The target is an amine oxidase domain-containing protein from Actinomycetes.

Target sequence: MGGQLLRTAYAEPRLRQLFPWVGMAELHFSRCTEPRWTWDIPFIAPMMGGGFFVGGPSRSQSVGPAPTAEAAIAMVVERLPPDCGRAFVGTPEELAEKEQSE

Starting antibody Fv, numbered sequentially along each chain: VH: QVQLVQSGAEVKKPGASVKVSCKAFGYNLTGHIMHWVRQAPGQGLEWVGWINPLIDLINYAQKFQGRVTMTRDTSISTAYMELSRLRSDDTAVYYCARFDTPDPALDIWGQGTMVTVSS VL: DIQMTQSPSSVSASVGDRVTIACRASESVGYLLNWYQQRPGKAPQLLIYAASYLQSGVPSRFSGSGSGTDFTLTINSLQPEDFATYYCQQVVSDTVTFGGGTKLEIK

Here is the predicted structure of the unmutated complex.
């Protein structure tokens, strides 16, 4: 995962407040801090020739290619869930319980 | 009943090529990255590479760069790994394995294809 | 590449024993560490993902722990069917790596 992509994500206020994690060079964003993390936000992967692929949030969904880190980040921001705020300290199950009790 | 079914055993001469197929049942091939892993007799697991069958995105282990090609045919739900310029130390069982998300792990493995390279 | 070191390379134990297998990464992998079981003559099977979560169908006598660089797999009350080789695997980098394996022999 390139430093440019991570720096660009950190500069974006709406993503900076989420929990970033990286697996197989894919940059993911979670609404909670503990495994198994949430999977309702698109992810970003580098492409072999340059540029980026934005996919997700489901296993078979594709958003599309992006020529720059900034473009990829913008594509993710456009597709954030409603009321996506600062990452919850806990698991996805704990987050779901908290949201239902409100 | 999700499963991966691989092509049968192969015996090859040094210098030849082999193409192993991996047919997916019970899920959409394009929904998961496919890994290839090999295991020489009596040895551990060695990662060969992966392909994202939805898009033209691949990554090969450096050791195999220039000798391996991973492809797929989504119309028949099949992934392929081709290894060229074979040598005796390529003798191994070759596995395909599905990469699962959101739980990033190889959750379904093919039965393996024995490739024997001997003069 | 992230190097994965397993220890011990082999272990002999009796049915009913508690066995612990270690895996160390050369740099932090967070929680992105998996364990696989491979019985003789069979393909590997996913045992544990994200360091500590049991795959569906895996008996509760298996457990995983750790984060960052140091991980363990524990088998409580060893059974005859646990005779196998165990591999750890990191999935952080785009170049996946496995540990060298730990062969568990049951006396």
């Amino acid at each position: 995962m390139g430093g440019q992509l991570l720096r660009t994500a950190y500069a974006e206020p709406r993503l900076r407040q989420l929990f970033p994690w990286v697996g197989m060079a894919e940059l993911h964003f979670s609404r909670c801090t503990e495994p198994r993390w949430t999977w309702d936000i698109p992810f970003i992967a580098p492409m072999m020739g340059g540029g980026f692929f934005v996919g997700g949030p489901s296993r078979s969904q594709s958003v599309g290619p992006a020529p720059t880190a900034e473009a990829a980040i913008a594509m993710v921001v456009e597709r954030l869930p409603p009321d996506c705020g600062r990452a919850f300290v806990g698991t996805p199950e704990e987050l779901a319980e908290k949201e239902q009790s409100e | 009943q999700v499963q991966l079914v691989q092509s049968g055993a192969e015996v090859k001469k040094p210098g030849a090529s082999v193409k192993v197929s991996c047919k997916a049942f019970g899920y959409n091939l394009t929904g998961h990255i496919m890994h290839w892993v090999r295991q020489a007799p009596g040895q551990g697991l060695e990662w060969v590479g992966w392909i994202n069958p939805l898009i033209d995105l691949i990554n090969y282990a450096q050791k195999f760069q220039g000798r391996v090609t991973m492809t797929r045919d989504t119309s028949i739900s099949t992934a392929y790994m081709e290894l060229s310029r074979l040598r005796s130390d390529d003798t191994a069982v070759y596995y395909c394995a599905r990469f699962d998300t959101p739980d990033p792990a190889l959750d379904i493995w093919g039965q393996g294809t024995m490739v024997t390279v001997s003069s | 590449d992230i190097q994965m070191t397993q220890s011990p390379s082999s272990v002999s134990a009796s049915v009913g024993d508690r066995v612990t297998i270690a895996c160390r990464a050369s740099e932090s992998v967070g929680y992105l560490l998996n364990w696989y079981q491979q019985r003789p003559g069979k393909a590997p099977q996913l045992l544990i993902y994200a360091a500590s979560y049991l795959q569906s169908g895996v008996p509760s006598r298996f457990s995983g722990s750790g984060s960052g660089t140091d991980f363990t797999l524990t088998i409580n009350s060893l059974q005859p069917e646990d005779f196998a080789t165990y591999y750890c695997q990191q999935v952080v980098s785009d170049t996946v790596t496995f540990g060298g394996g730990t062969k568990l022999e049951i006396k």

All structures, and the effect of every replacement, are computed rather than measured.

## Mutant 1

Q: The starting design has no reliably modelled position on the target. Would you expect heavy-chain W50Y (CDR-H2) and light-chain Y31F (CDR-L1) to help it engage?

A: Yes, they are predicted to help, and both are kept. Heavy-chain Y50 rests on target M24, and light-chain F31 on target P35. Aromatic rings suit these nonpolar partners, though either replacement could be responsible.

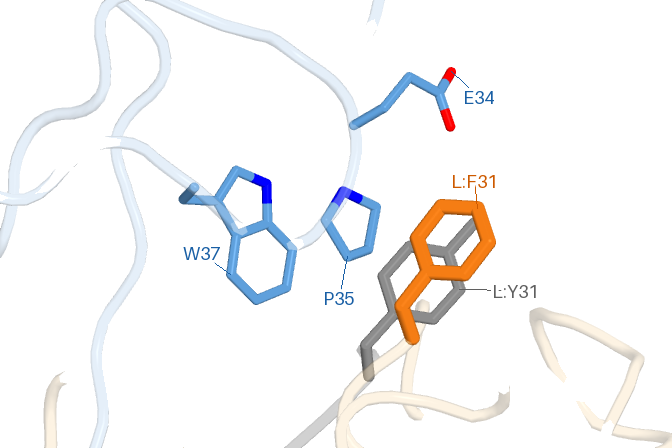
Light-chain Y31F near target E34, P35 and W37, with the old side chain gray, the new one orange and target residues blue. Throughout, dashed lines are the polar contacts of just the one model drawn; a bond that most other predictions lack is treated as absent in the text.

## Mutant 2

Q: Heavy-chain P102 (CDR-H3) lies against target W39 and hydrogen-bonds to it through the backbone, while light-chain A50 (CDR-L2) meets target P35. True or false: P102I with A50W weakens binding.

A: True, predicted binding is far weaker. The antibody no longer docks convincingly, perhaps because tryptophan crowds the interface or the loop needs proline's rigidity.

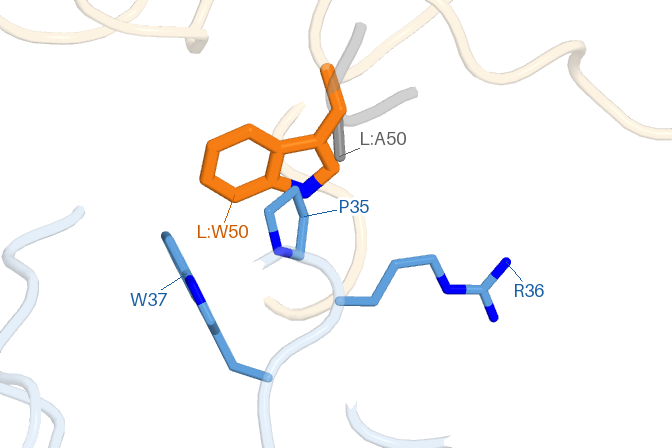
Light-chain A50W near target P35, R36 and W37.

## Mutant 3

Q: Heavy-chain H32 (CDR-H1) leans on target R59, and light-chain S93 (CDR-L3) grazes target M24. After H32D and S93Y, how well does the antibody bind?

A: Far better, by prediction, making this the best design so far. The backbone of light-chain Y93 hydrogen-bonds to that of target V22, M24 and A25, plausibly steadied by its ring resting on V22. Heavy-chain D32 only brushes target R59, which trades a hydrogen bond with heavy-chain T101 for one with heavy-chain N52. Both replacements may contribute.

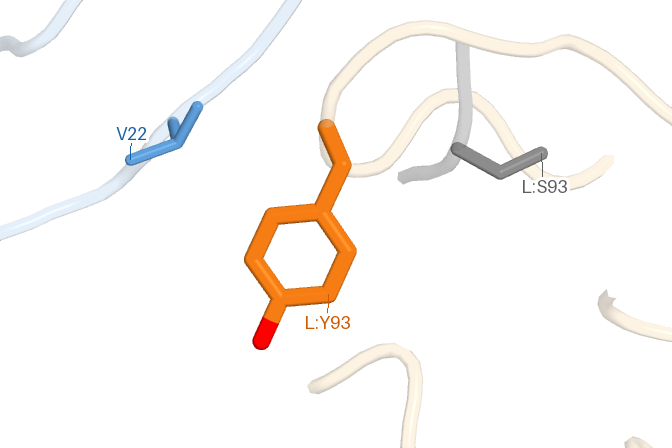
Light-chain S93Y beside target V22.

## Mutant 4

Q: Heavy-chain N52 (CDR-H2) hydrogen-bonds to target E26, R59 and the M24 backbone, and light-chain Y93 makes the backbone pairing just described. Are N52S and Y93E a help, a hindrance or neither?

A: A large predicted hindrance. The antibody shifts, heavy-chain S52 makes no lasting contact, and light-chain E93 merely skims target M24 and A25. Losing both sets of hydrogen bonds probably explains it.

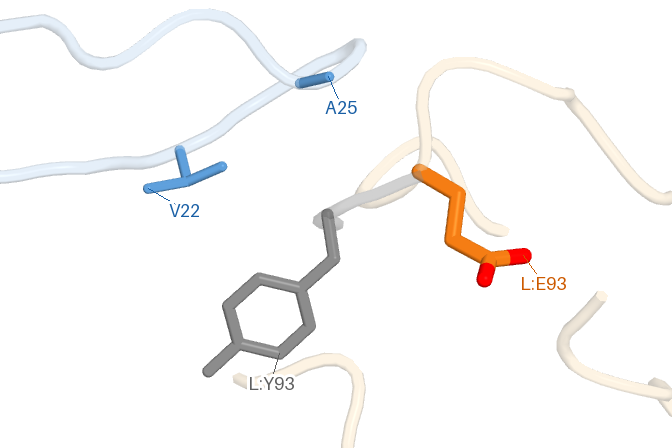
Light-chain Y93E near target V22 and A25.

## Mutant 5

Q: Heavy-chain N52 links target M24, E26 and R59, and heavy-chain P102 rests on target W39. Does binding get better or worse with N52R and P102I?

A: Much worse, the prediction says, with no dependable docking. Arginine may be too long and be repelled by target R59, but P102I was also present when mutant 2 lost its footing.

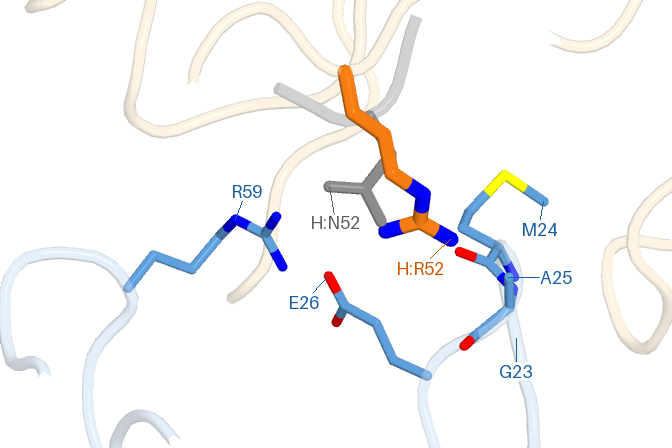
Heavy-chain N52R, overlaid on the earlier design's pose, near target G23, M24, A25, E26 and R59.

## Mutant 6

Q: In CDR-H2, heavy-chain L54 contacts target F43, F53 and R59, and heavy-chain L57 contacts target M48. Light-chain Y93 lies on target V22. Would you expect L54Y, L57M and Y93W to help?

A: No, they are expected to hinder greatly. Heavy-chain Y54 keeps only target F53, and heavy-chain M57 moves to target P46. Light-chain W93 reaches target G2 and L6 but loses the backbone bond to V22. Target R59 also loses hydrogen bonds, suggesting that the bulkier rings fit poorly.

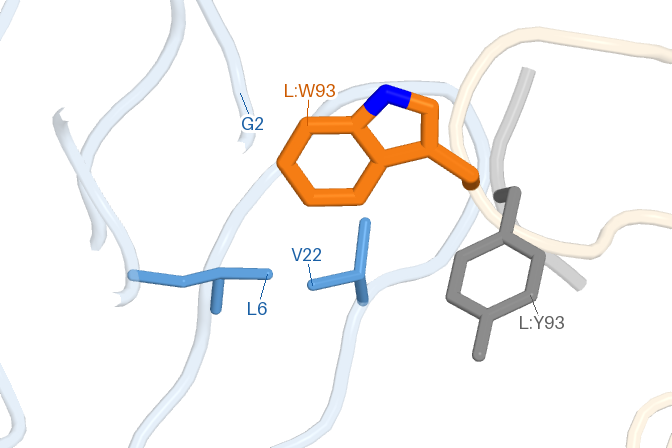
Light-chain Y93W near target G2, L6 and V22.

## Mutant 7

Q: Heavy-chain N52 bonds to target M24, E26 and R59, while light-chain T95 (CDR-L3) grazes target M24. True or false: N52F with T95A weakens binding.

A: True, modelled binding falls sharply, and no trustworthy placement remains. The likelier cause is phenylalanine, whose ring cannot make asparagine's hydrogen bonds.

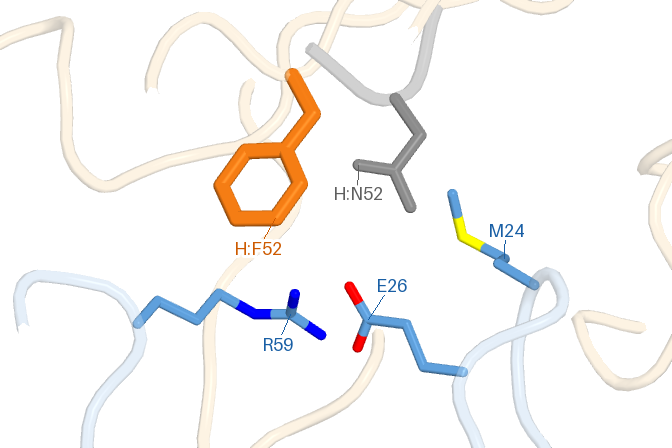
Heavy-chain N52F near target M24, E26 and R59.

## Mutant 8

Q: In CDR-H3, heavy-chain P102 rests on target W39 and heavy-chain P104 brushes target W37. Light-chain D94 (CDR-L3) hydrogen-bonds to the target M1 backbone. After P102R, P104Y and D94G, how well does the antibody bind?

A: About as well as before, by prediction, so mutant 3 stays. Heavy-chain Y104 nestles among target W21, G23, M24 and W39, hydrogen-bonding to E26 and the G23 backbone. However, heavy-chain R102 brings positive charge beside target R36, and the antibody shifts and sheds other contacts. Gains and losses may cancel.

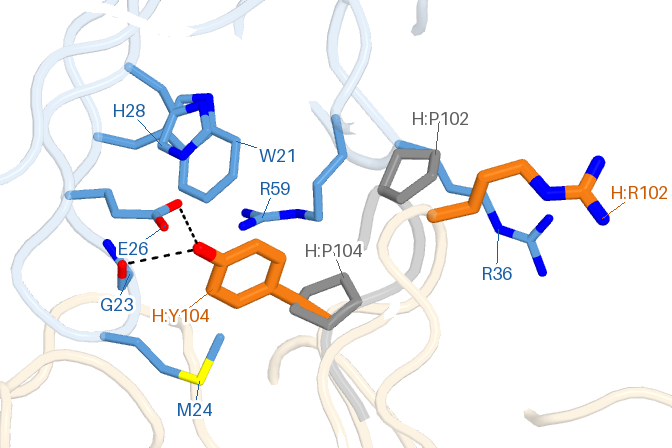
Heavy-chain P104Y and P102R near target W21, G23, M24, E26, R36 and R59.

## Mutant 9

Q: Heavy-chain D56 (CDR-H2) skims target M48. In CDR-L1, light-chain F31 covers target P35 and W37, and light-chain L32 covers target W21 and W37. What is your verdict on D56V, F31L and L32V?

A: A major hindrance to predicted binding. Heavy-chain V56 still skims target M48, but light-chain L31 and V32 lose steady contact, probably being too small to reach these rings.

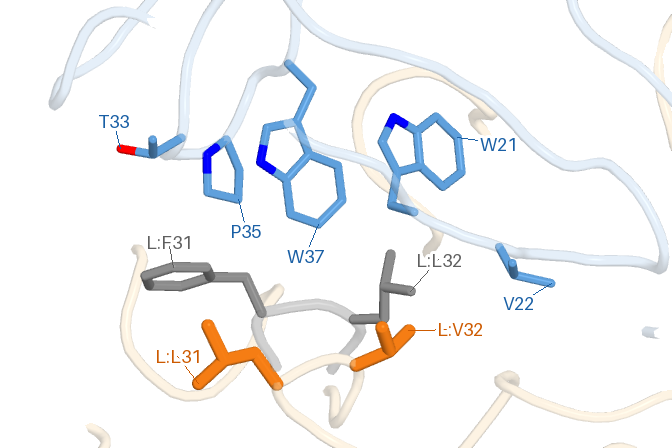
Light-chain F31L and L32V near target W21, P35 and W37.

## Mutant 10

Q: Light-chain F31 covers target P35 and W37. In CDR-L3, light-chain V92 grazes target V22, and light-chain Y93 pairs with the backbone there. Does binding get better or worse with F31Y, V92G and Y93S?

A: Worse, as modelled. Light-chain Y31 hydrogen-bonds to target E34 and keeps P35, but light-chain G92 and S93 disengage. The lost backbone pairing probably outweighs the new bond.

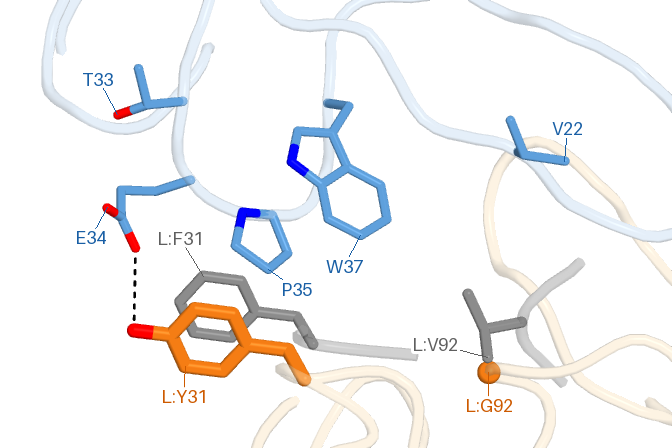
Light-chain F31Y and V92G near target V22, E34, P35 and W37.

## Mutant 11

Q: Heavy-chain Y50 meets target M24, heavy-chain L54 meets target F43, F53 and R59, and light-chain F31 meets target P35 and W37. Would you expect Y50W, L54V and F31I to help?

A: No, they are predicted to hinder engagement. Heavy-chain W50 retains target M24, but heavy-chain V54 loses target F43 and light-chain I31 loses target P35. The smaller side chains may bury too little nonpolar surface.

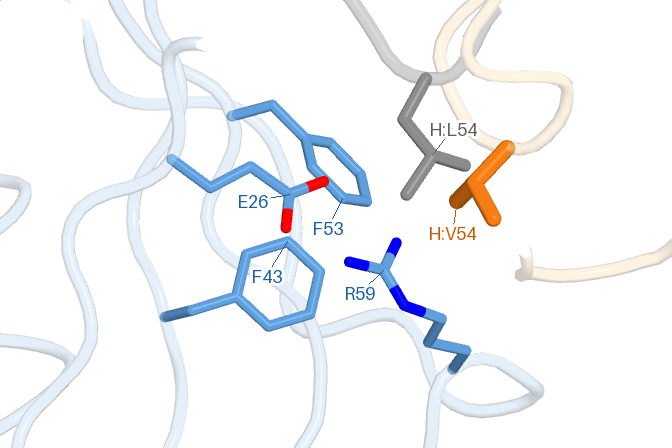
Heavy-chain L54V near target E26, F43, F53 and R59.

## Mutant 12

Q: Heavy-chain L54 meets target F43, F53 and R59, heavy-chain D56 skims target M48, and light-chain F31 covers target P35 and W37. True or false: L54I, D56S and F31R weaken binding.

A: False, predicted binding strengthens, and this becomes the best design so far. Heavy-chain I54 keeps leucine's partners, heavy-chain S56 has no lasting contact, and light-chain R31 forms a salt bridge with target E34. That charge pair is a plausible cause, though it is not tested alone.

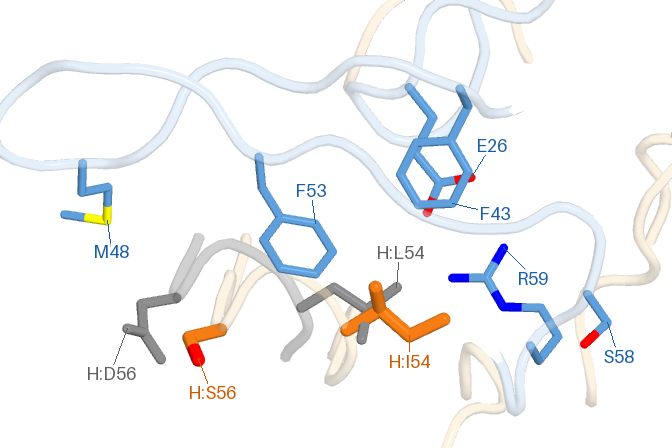
Heavy-chain L54I and D56S near target F43, M48, F53 and R59.

## Mutant 13

Q: Heavy-chain D32 brushes target R59, heavy-chain N52 bonds to target M24, E26 and R59, and heavy-chain F99 (CDR-H3) presses on target M24. After D32E, N52Y and F99I, how well does the antibody bind?

A: Far less well, by prediction. Heavy-chain E32 and I99 keep the old contacts, but heavy-chain Y52 hydrogen-bonds only to target E26. Tyrosine seems too bulky to reproduce asparagine's network.

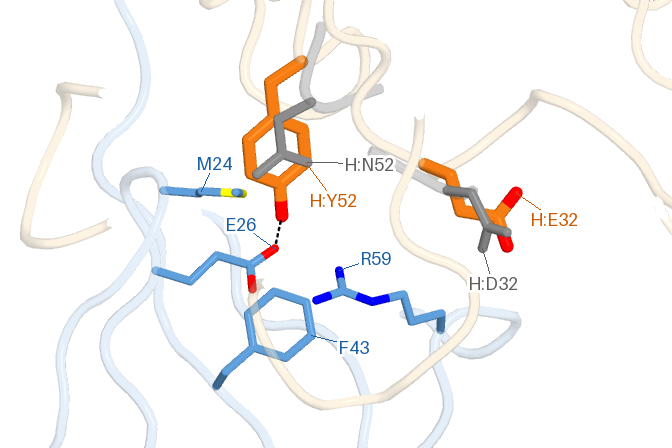
Heavy-chain N52Y and D32E near target M24, E26, F43 and R59.

## Mutant 14

Q: Heavy-chain D32 brushes target R59, and heavy-chain T101 (CDR-H3) rests on target W39. Are D32H and T101I a help, a hindrance or neither?

A: A predicted hindrance, although heavy-chain I101 adds contact with target W21. Heavy-chain H32 stays near target R59, so aspartate's attraction may be missed, but the contacts offer no clear explanation.

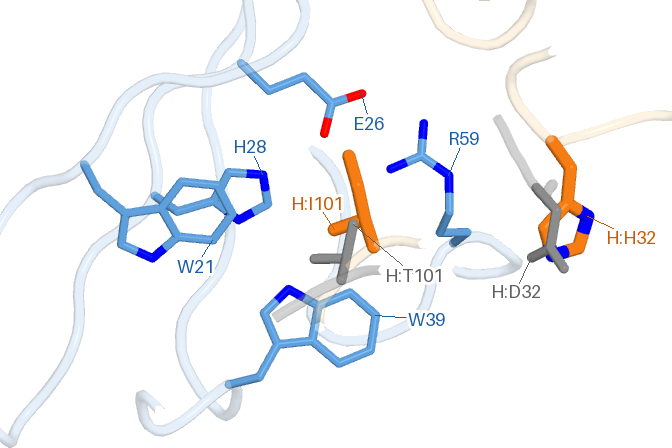
Heavy-chain T101I and D32H near target W21, W39 and R59.

## Mutant 15

Q: Heavy-chain I33 (CDR-H1) contacts target M24 and R59, and heavy-chain Y50 also contacts M24. Light-chain Y53 (CDR-L2) hydrogen-bonds to target E34 and lies on P35. Does binding get better or worse with I33S, Y50W and Y53R?

A: Much worse, as computed. Light-chain R53 trades target E34 for a salt bridge with target E93, and heavy-chain W50 touches target M24 and A25. Heavy-chain S33 scarcely reaches target M24, so lost nonpolar packing may be responsible.

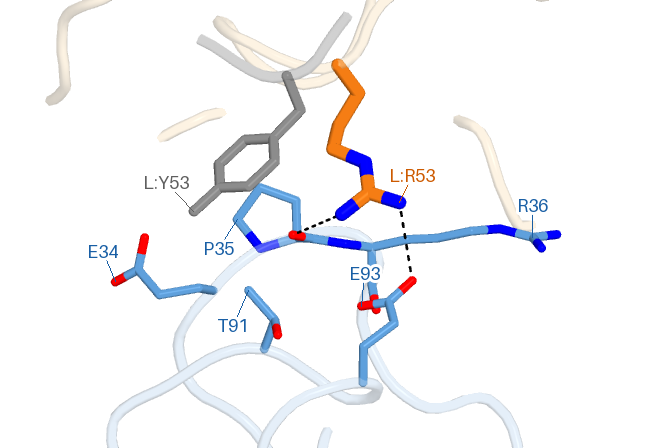
Light-chain Y53R near target E34, P35, R36 and E93.

## Mutant 16

Q: The backbone of heavy-chain G31 (CDR-H1) hydrogen-bonds to target R59, and light-chain R31 pairs with target E34. Would you expect heavy-chain G31A and light-chain R31Y to help?

A: No, a large loss is predicted. Heavy-chain A31 keeps the bond, while light-chain Y31 hydrogen-bonds to target E34 and covers P35 and W37. These contacts may not repay the lost salt bridge, or alanine may strain its loop.

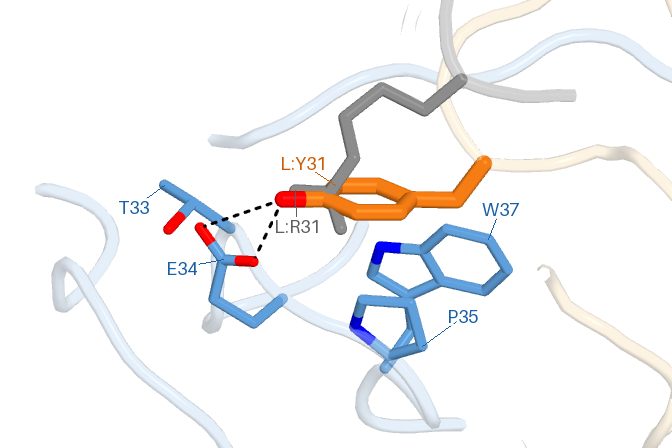
Light-chain R31Y near target T33, E34, P35 and W37.

## Mutant 17

Q: Heavy-chain Y50 meets target M24, heavy-chain I54 meets target F43, F53 and R59, and heavy-chain P102 meets target W39. True or false: Y50L, I54L and P102E weaken binding.

A: True, predicted binding is much weaker. Heavy-chain L54 and E102 keep those partners, but heavy-chain L50 hardly reaches target M24. Losing the ring, or proline's stiffness, could explain it.

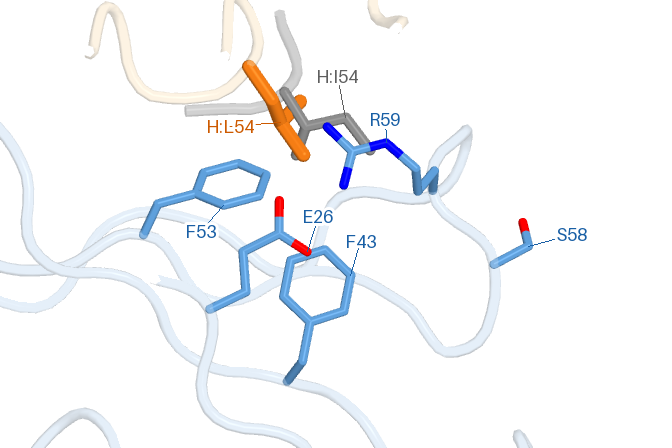
Heavy-chain I54L near target F43, F53 and R59.

## Mutant 18

Q: In CDR-L3, light-chain V91 grazes target V22, G23 and M24, and light-chain V92 grazes target V22. After V91A and V92L, how well does the antibody bind?

A: Far less well, the prediction says. Both positions keep their faint contacts, which leaves the drop largely unexplained. Light-chain A50 loses target W37, hinting that the valines support nearby loops.

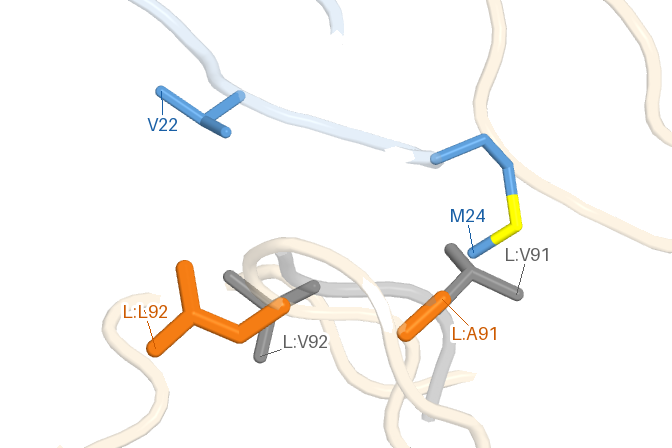
Light-chain V91A and V92L near target V22 and M24.

## What the target wants

Mutant 12 is the best overall, with a confidently modelled interface and far better predicted binding than the start. It carries heavy-chain H32D, W50Y, L54I and D56S, and light-chain Y31R and S93Y.

Final sequence: VH: QVQLVQSGAEVKKPGASVKVSCKAFGYNLTGDIMHWVRQAPGQGLEWVGYINPIISLINYAQKFQGRVTMTRDTSISTAYMELSRLRSDDTAVYYCARFDTPDPALDIWGQGTMVTVSS VL: DIQMTQSPSSVSASVGDRVTIACRASESVGRLLNWYQQRPGKAPQLLIYAASYLQSGVPSRFSGSGSGTDFTLTINSLQPEDFATYYCQQVVYDTVTFGGGTKLEIK

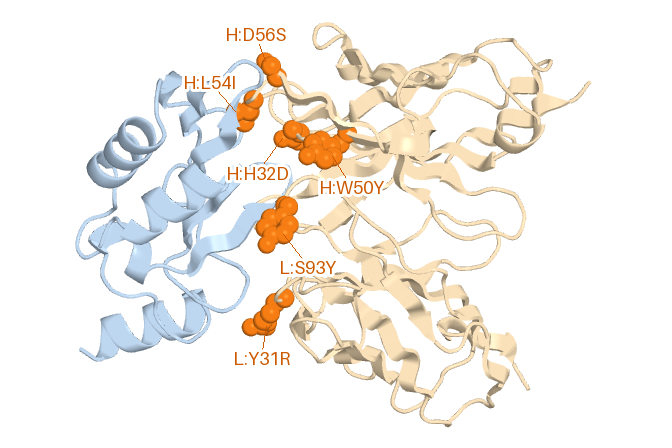
The final complex, with the target pale blue, the antibody pale orange and side chains that differ from the start as orange spheres.

The predictions favor surrounding target M24 with heavy-chain I33, H35, Y50 and F99, while light-chain Y93 pairs with the target backbone alongside. They favor a compact, polar asparagine at heavy-chain 52, linking target M24, E26 and R59, and an isoleucine or leucine at heavy-chain 54, against target F43 and F53.

Elsewhere, they favor matched charges, with light-chain R31 facing target E34 and heavy-chain D100 and D103 facing target R36. Light-chain L32, A50 and Y53 and the heavy-chain CDR-H3 prolines supply nonpolar surface for target W21, P35, W37 and W39.

They disfavor replacing heavy-chain N52 or light-chain Y93, shrinking the side chains that cover nonpolar patches, crowding light-chain 50, and disturbing light-chain V91 and V92. Because every mutant combines replacements, each single-position preference remains an inference.